The target was a Dyp-type peroxidase C-terminal domain-containing protein from Digenea, and the sequence used may represent just one domain of it.

Target sequence: MFYMASAGTENPADDDDRIEAAIDPKTGGSYVVTQKWIHNHPVIRATKEGVKEQYIGRDLKDSVELRKKPDTSHVARMVGSADFDATPKFQIVRHSQPWGTVSGDSGLFFIGYSATPVALDFMLDRMTGLGEDKKTDDLMRLTQCVTGNYWFFPSKPHLDKMVGKAGSGSSFRLWR

Its binding site lay mainly on beta strands, with a helix and loops alongside, and offered a mixture of aromatic, aliphatic and polar side chains. The binder was a 70-residue miniprotein that met this surface chiefly through its own strands.

Starting binder sequence: GVYFLKSEKELNELMEKYSDYEILAEGYNINSNGNPVILQIVKRTKDGKEEYKTIFIEKDKDGSFTVVVI

Predicted complex (target, then binder):
């Protein structure tokens, strides 16, 4: 959702900063967004490289952030730019996993973790046009979020109390 | 990685690779296409280093599975 760049490129650098970004220190819990994106390959192929760079806010060769980019570019929507408003400096832990191959479809699976719902809600609003300026993210011209979920995970002790201990926590649950 | 699995047997085989991880959190949901989904946050301590992963599991209507491990 938040970046088309390789997973982890915009994450906090060390473990303590990642924990601070992802875990609410008062509750030990975490807010999580998961999204499955399917890339619109006909549109991507038909779109000139320079236009795709403007939509993303990064060059396609090196993923270097463009100094000048539209306020609707994905980077500008998520983190701002020098020529766009002072976007809040939210820190989240994000991972993106490319997927593809089966039928020629491909896309991205996005997971974002945050200590607070405020960061995730702000970024989702900026992407979908529900934010203050009512503009949508140009990323949505190239790809489509086809499923998504918003999760809250209590701390491990709270989760254990909620579901009871079934063994020493090494069990995998396939589904309910 | 992303895995497209044809059966529960294949799912169990994949999940055995992660049997040394402790489940820190697990959630259940149904996504917009009606498929049940599970999200797990898991941790392993190996050689004094903590390794975290998130495992997403979706069961498709034909009995196949999509699993994402990040």
């Amino acid at each position: 959702m938040f970046y088309m760049a390789s997973a982890g490129t915009e994450n906090p650098a060390d473990d303590d900063d990642r924990i601070e970004a992802a875990i609410d220190p008062k509750t030990g819990g975490s807010y999580v967004v998961t999204q499955k994106w399917i890339h619109n390959h006909p549109v991507i192929r038909a779109t000139k490289e320079g236009v795709k760079e403007q939509y993303i806010g990064r060059d396609l060769k090196d993923s270097v952030e463009l100094r000048k980019k539209p306020d609707t570019s994905h980077v500008a929507r998520m983190v701002g730019s020098a020529d766009f408003d002072a976007t809040p400096k939210f820190q989240i832990v994000r991972h993106s996993q490319p997927w593809g191959t089966v039928s020629g479809d491909s896309g991205l699976f996005f997971i974002g973790y945050s200590a607070t719902p405020v960061a995730l809600d702000f970024m989702l609003d900026r992407m979908t046009g529900l934010g203050e300026d009512k503009k949508t993210d140009d990323l949505m011209r190239l790809t489509q979020c086809v499923t998504g979920n918003y999760w809250f995970f209590p701390s491990k002790p709270h989760l254990d109390k909620m579901v009871g201990k079934a063994g020493s926590g090494s069990s995998f649950r396939l589904w309910r | 990685g992303v895995y497209f699995l044809k059966s529960e047997k294949e799912l169990n085989e994949l999940m055995e690779k992660y049997s040394d991880y402790e489940i820190l959190a697990e959630g259940y949901n149904i996504n917009s296409n009606g498929n049940p989904v599970i999200l797990q946050i898991v941790k392993r301590t190996k050689d004094g280093k903590e390794e975290y992963k998130t495992i997403f599991i979706e069961k498709d209507k034909d009995g196949s599975f999509t699993v994402v491990v990040i």

Every binding verdict here came from a predicted interface score, and the structures too were computed, not measured. Each variant carried one or more mutations in the binder and was compared with the parent, the best design up to that point.

## Variant 1: Ile70→Gln

Ile70, at the end of the binder's fifth strand, rested against the target's His95, Gln97 and Ile111. With glutamine there, the design was predicted to bind worse, and the parent was kept. The variant could not be placed reliably on the target. A polar amide was probably a poor substitute for a branched hydrocarbon beside the target's Ile111.

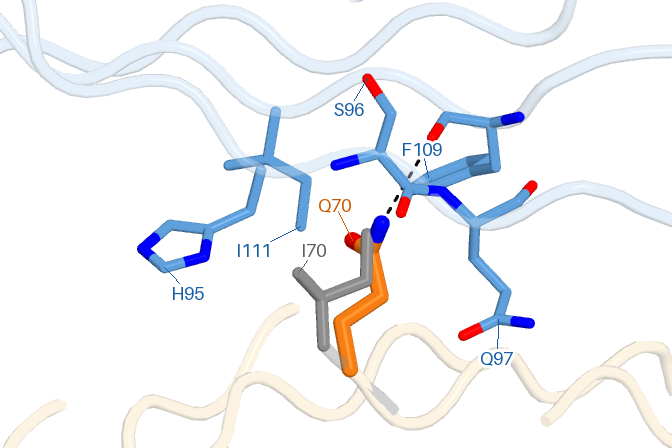
Ile70→Gln near the target's His95, Gln97 and Ile111, with the old side chain in gray, the new one in orange and target residues in blue. Dashes in these pictures mark polar contacts in a single prediction; the text goes by what most predictions agree on, which may be fewer bonds.

## Variant 2: Val37→Phe

Val37, in the binder's third strand, lay against the target's Trp151. The calculation strongly disfavored phenylalanine, and the mutation was dropped. No dependable binding arrangement emerged. Aromatic rings can stack well, but they need room, and a space suited to valine may have been too tight.

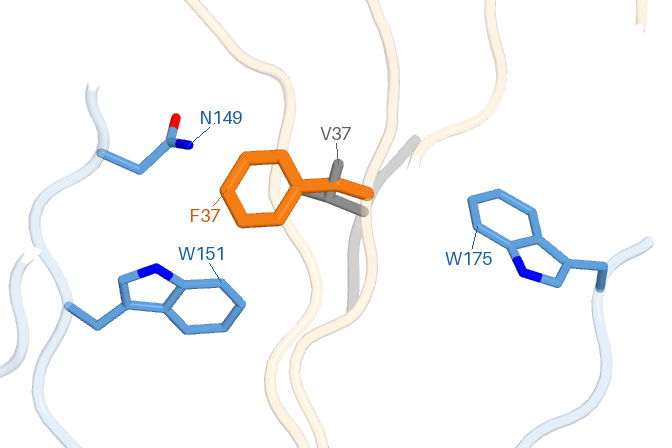
Val37→Phe with the target's Asn149, Trp151 and Trp175.

## Variant 3: Phe65→Trp

The binder's Phe65, in strand five, contacted Trp175 near the target's C-terminus. Enlarging it to tryptophan left the modelled interaction about as strong, so the parent stayed. The binder shifted position, and the new ring found no lasting partner, suggesting that the original contact had contributed little.

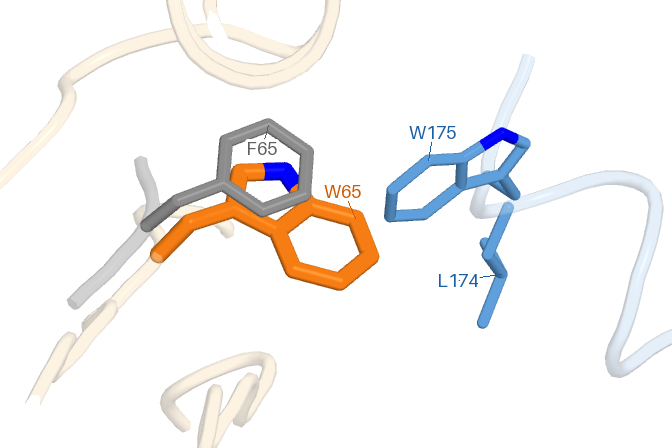
Phe65→Trp beside the target's Leu174 and Trp175.

## Variant 4: Gln40→Tyr

Gln40, in strand three, had no consistent contact with the target. The tyrosine variant was level with the parent by the score and was not retained.

Tyrosine did reach the target's Phe172 and hydrogen-bonded to the backbone of its Arg173. The binder's Glu26 also gained a salt bridge to that arginine, while its Pro36 and Val42 met the target's Trp175 and Phe172, respectively. All these contacts involved the target's tail, which may have been too mobile to offer much.

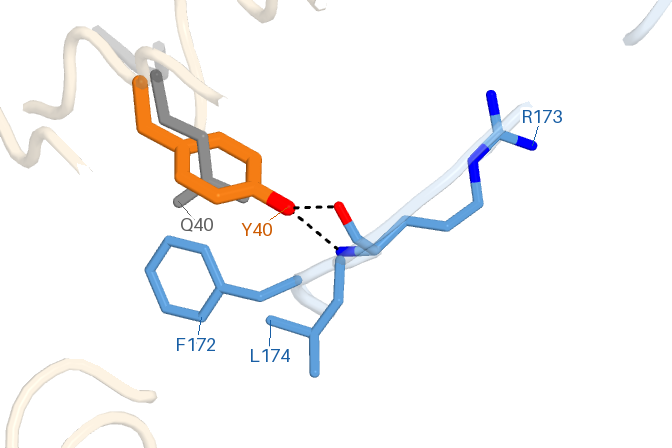
Gln40→Tyr with the target's Phe172, Arg173 and Leu174.

## Variant 5: Phe4→Leu + Ile38→Val + Phe56→Arg

In the binder, Phe4 grazed the target's Trp99 and Gly100, Ile38 leaned on its Trp175, and Phe56 lay against its Phe109. The modelled interaction became much weaker with these three mutations, and the set was discarded. The binder's placement was uncertain. Putting a charge beside the target's Phe109 was a plausible cause, though the two smaller hydrophobic side chains could also have contributed.

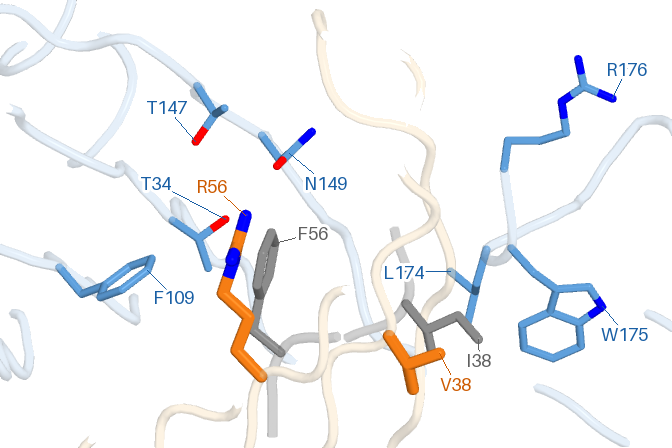
Phe56→Arg and Ile38→Val with target residues including Thr34, Phe109 and Trp175.

## Variant 6: Asn12→Ile

Asn12 sat in the binder's first helix, without a regular partner on the target. Isoleucine made no appreciable difference to predicted binding and was not adopted. It touched the target's Phe172, and the binder's Asn29 gained contact with the target's Asn149. Once again, reaching the tail seemed to count for little.

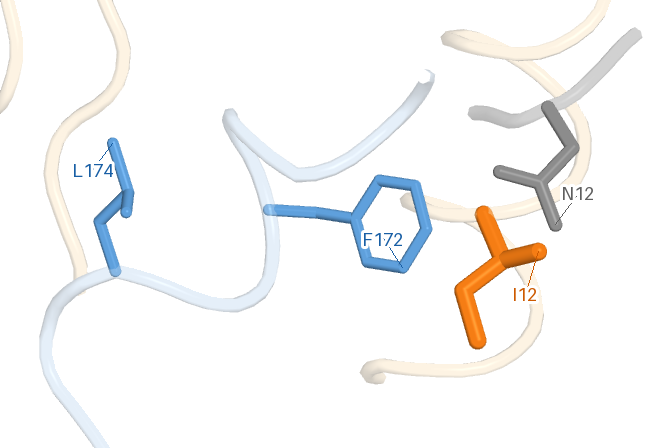
Asn12→Ile near the target's Phe172 and Leu174.

## Variant 7: Gly1→Thr

The binder's first residue, Gly1, formed a backbone hydrogen bond to the target's Gln97. The calculation was indifferent to threonine, and glycine remained. The same bond persisted, as was reasonable for an interaction that did not use the binder's side chain.

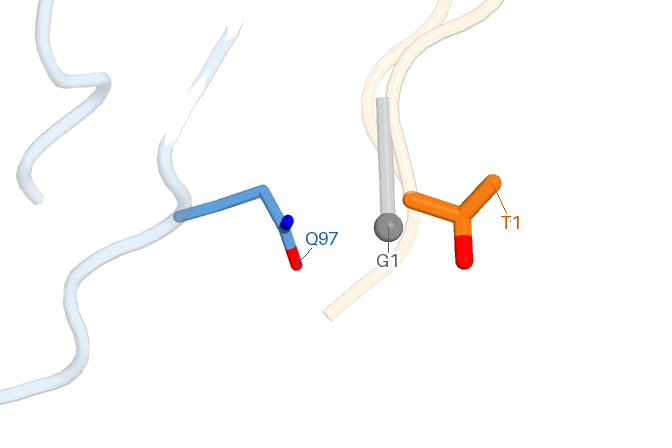
Gly1→Thr next to the target's Gln97.

## Variant 8: Ile70→Glu

This mutation returned to the binder's Ile70, the neighbor of the target's His95, Gln97 and Ile111. Glutamate was inferior by the score, so isoleucine stayed. As with glutamine, the model gave no trustworthy arrangement. Since a neutral and a charged polar residue both fell short, the likely common cause was the loss of hydrophobic packing.

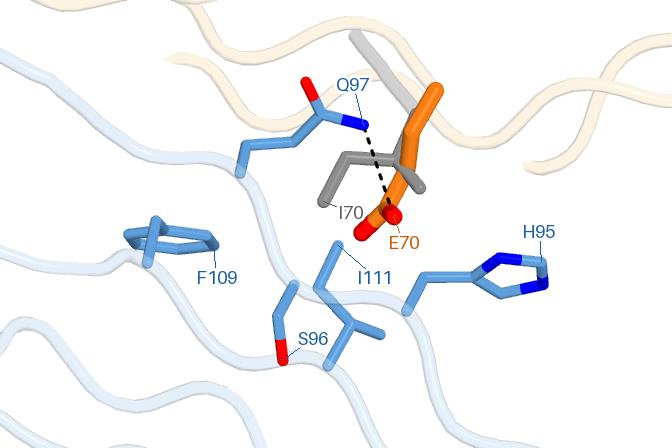
Ile70→Glu with the target's His95, Gln97 and Ile111.

## Variant 9: Ile23→Pro

Ile23, in the binder's second strand, made no persistent contact with the target. The proline variant was predicted to bind about as well, and the parent was unchanged. Proline also stayed out of contact, although the binder's Asn29 gained a hydrogen bond to the target's Tyr150 backbone and its Gln40 met the target's Phe172. Proline often disrupts strands, and the contacts did not explain its tolerance here.

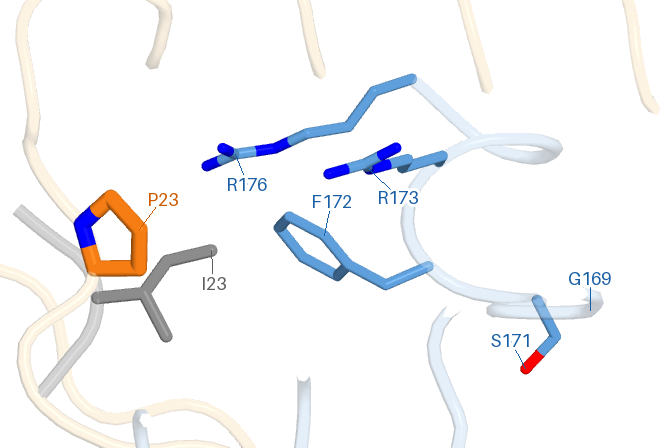
Ile23→Pro with target residues including Ser171, Phe172 and Arg173.

## Variant 10: Thr54→Glu

Thr54, in the binder's fourth strand, touched the target's Ile111 and Tyr113 and hydrogen-bonded to the latter. With glutamate, the design was predicted to bind far better, and it became the parent.

Glu54 kept those interactions and added both packing and a hydrogen bond with the target's His95. Its greater length probably let the carboxylate bridge two polar partners while its methylene groups covered nonpolar surface. Elsewhere, the binder's Asn29 engaged the target's Asn149 and Tyr150 backbone, and its Phe56 reached the target's Trp151. The binder's Leu39 lost contact with the target's Thr34.

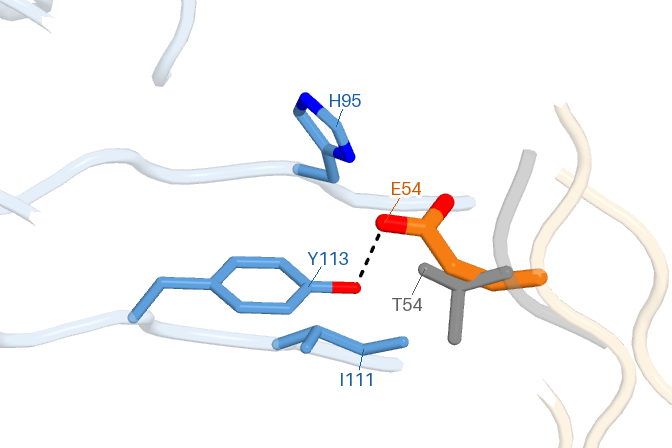
Thr54→Glu among the target's His95, Ile111 and Tyr113.

## Variant 11: Glu22→Asp + Glu26→Leu + Glu54→Asn

In the binder's second strand, Glu22 had no stable target partner and Glu26 only brushed the target's Phe153. Glu54 hydrogen-bonded to the target's His95 and Tyr113. Together the mutations were computed to be highly unfavorable, and none was kept. No reliable complex was obtained. Asparagine, shorter and uncharged, may have failed to span the partners of Glu54, but its effect was not isolated.

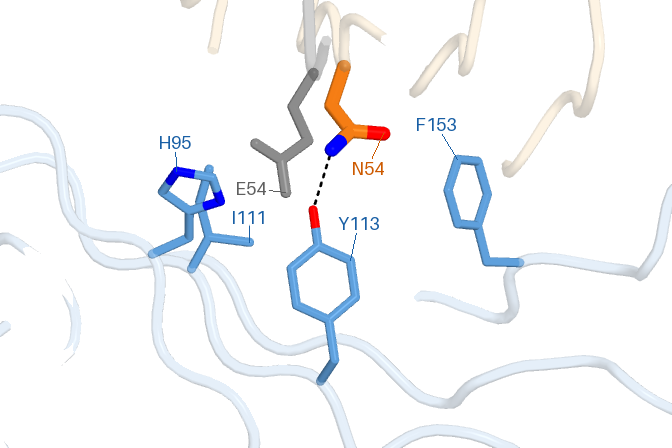
Glu54→Asn with the target's His95, Ile111, Tyr113 and Phe153.

## Variant 12: Asn29→Leu + Glu54→Gly + Val68→Thr

The binder's Asn29 hydrogen-bonded to the target's Asn149 and Tyr150 backbone and touched its Trp151. Glu54 linked the target's His95 and Tyr113, while the binder's Val68 sat against the target's Gln97 and Phe109.

This variant was predicted to bind far worse and was set aside. Its position on the target was unresolved. Any of the mutations could have hurt: leucine and glycine cannot form side-chain hydrogen bonds, and threonine brought a hydroxyl to a partly hydrophobic contact.

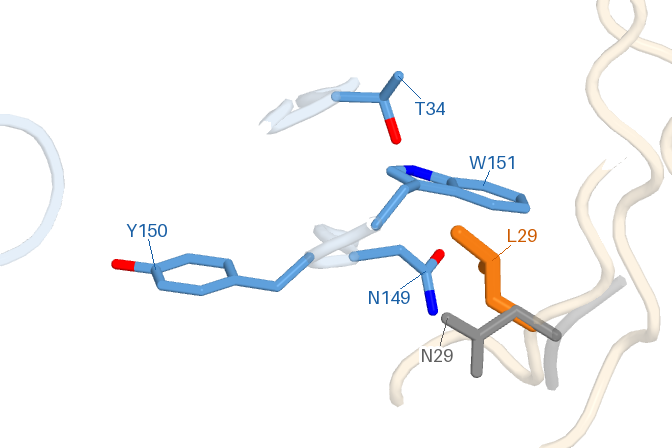
Asn29→Leu, with the variant laid onto the earlier design's pose, near the target's Asn149, Tyr150 and Trp151.

## Variant 13: Ile41→Leu

Ile41, in the binder's third strand, rested on the target's Phe153. Leucine strengthened the modelled interaction and was carried forward. It retained that contact and also reached Met162 in the target's helix. The two side chains are isomers, so shape was the likely explanation: leucine branches farther from the backbone, which could have helped it touch both hydrophobic partners.

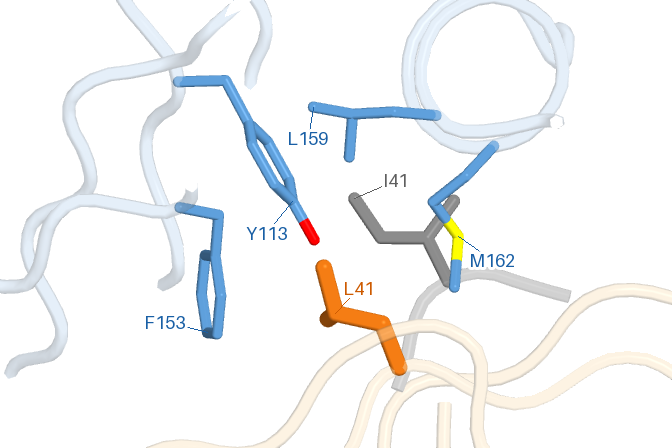
Ile41→Leu with the target's Tyr113, Phe153, Leu159 and Met162.

## Variant 14: Ile30→Leu

Ile30, in the binder's second strand, made a backbone hydrogen bond to the target's Asn149. The calculation neither favored nor disfavored leucine, and isoleucine was kept. The bond survived. Unlike at position 41, the side chain had no target partner, so its branching presumably mattered little.

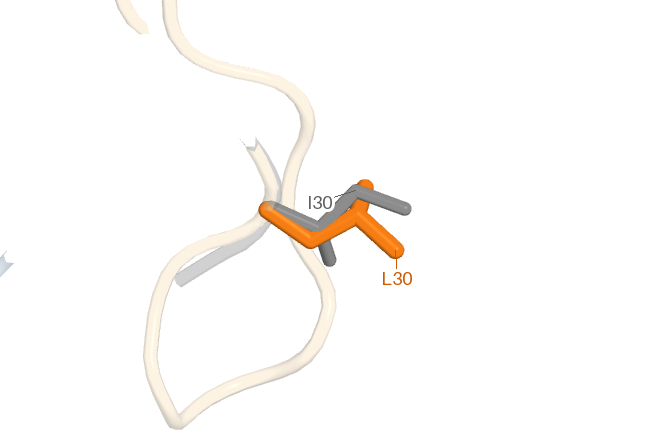
Ile30→Leu, with no target residue close enough to be drawn.

## Variant 15: Ile30→Leu + Glu54→Arg + Phe56→Gln

The binder's Ile30 supplied the backbone bond just described, and its Phe56 contacted the target's Phe109 and Trp151. In this parent, Glu54 also touched the target's Met162 and formed a salt bridge with its Lys165, in addition to the earlier contacts.

The combination was far inferior by the score and was rejected. The model could not settle on a convincing placement. Because Ile30→Leu alone had been neutral, suspicion fell on the other two mutations. Arginine would put a positive charge near the target's lysine, and glutamine removed a ring from an aromatic patch.

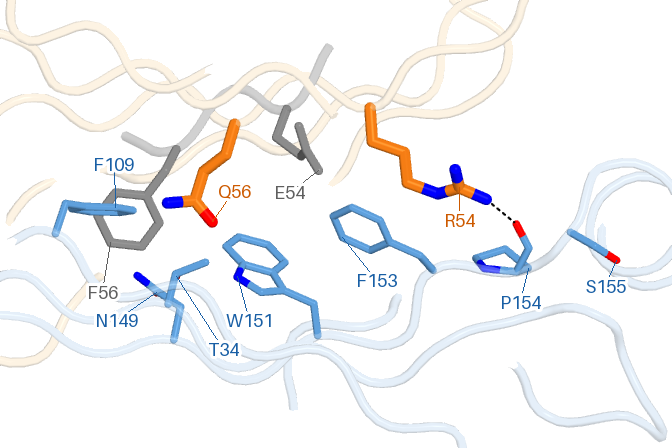
Glu54→Arg and Phe56→Gln with target residues including Phe109, Trp151 and Phe153.

## Variant 16: Ala25→Val + Ser32→Gln + Phe56→Tyr

Ala25, in the binder's second strand, touched the target's Phe153. Ser32, in a binder loop, skimmed the target's Val146 and Thr147, and Phe56 lay against its Phe109 and Trp151. The calculation favored this trio, which became the new parent.

Val25 kept the target's Phe153 and added its Lys156. Gln32 settled against the target's Thr147 and hydrogen-bonded to its Gly148 backbone, while Tyr56 preserved both aromatic contacts. The extra reach at positions 25 and 32 may have helped, but no single mutation could be credited.

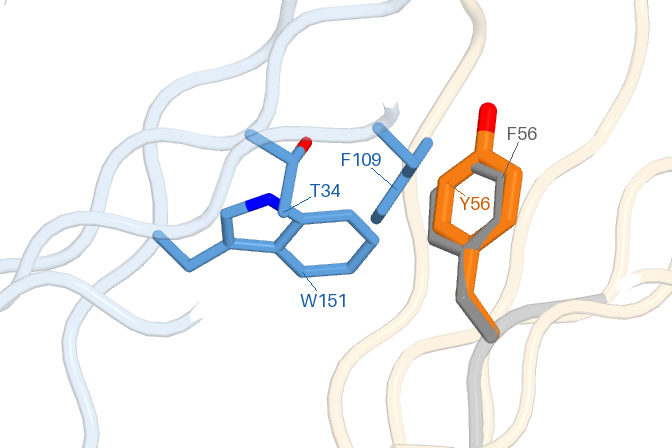
Phe56→Tyr with the target's Thr34, Phe109 and Trp151.

## Variant 17: Val42→Trp

Val42, in the binder's third strand, made only glancing contact with the target's Met162. Predicted binding was essentially unchanged with tryptophan, and valine stayed. Despite its size, the ring engaged that methionine no more closely. The binder's Val25 and Leu39 gained the target's Pro154 and Thr34, respectively, while its Leu24 and Glu54 lost the target's His158 and Met162. These changes may have offset each other.

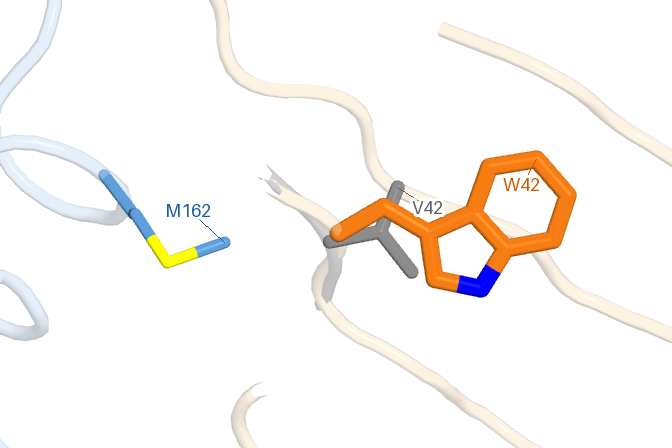
Val42→Trp beside the target's Met162.

## What the target wanted from a binder

The best design was variant 16, which carried Ala25→Val + Ser32→Gln + Ile41→Leu + Thr54→Glu + Phe56→Tyr. It was predicted to bind far better than the starting design, with a confidently modelled interface.

Final binder sequence: GVYFLKSEKELNELMEKYSDYEILVEGYNINQNGNPVILQLVKRTKDGKEEYKEIYIEKDKDGSFTVVVI

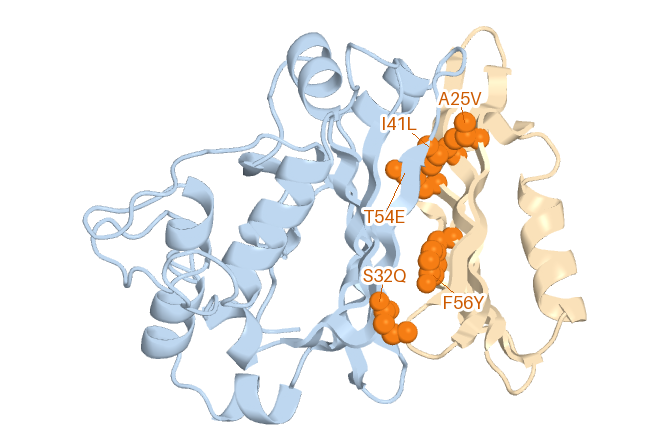
The whole final complex, with the target in pale blue, the binder in pale orange and side chains that differ from the start as orange spheres.

The predictions most clearly favored glutamate at binder position 54, where it hydrogen-bonded to the target's His95 and Tyr113 and paired with its Lys165. Around it they favored hydrophobic side chains of suitable shape: leucine at 41 against the target's Phe153 and Met162, compact valine at 37 against its Trp151, and isoleucine at 70 beside its Ile111. An aromatic ring at binder position 56 appeared to suit the target's Phe109 and Trp151, although that position was only mutated in combinations.

With similarly indirect support, the best model used valine at binder positions 25 and 68, and amides at 29 and 32 that bonded to the target's backbone. The binder's Glu50 and Glu58 formed salt bridges with the target's Lys161 and Lys36, respectively, but were never varied.

The predictions argued against a bulky ring at binder position 37, polar residues at 70, and combinations that removed Glu54 or the ring at 56. They offered no clear reward for side-chain swaps where only the binder's backbone made contact, or for extra contacts with the target's C-terminal tail.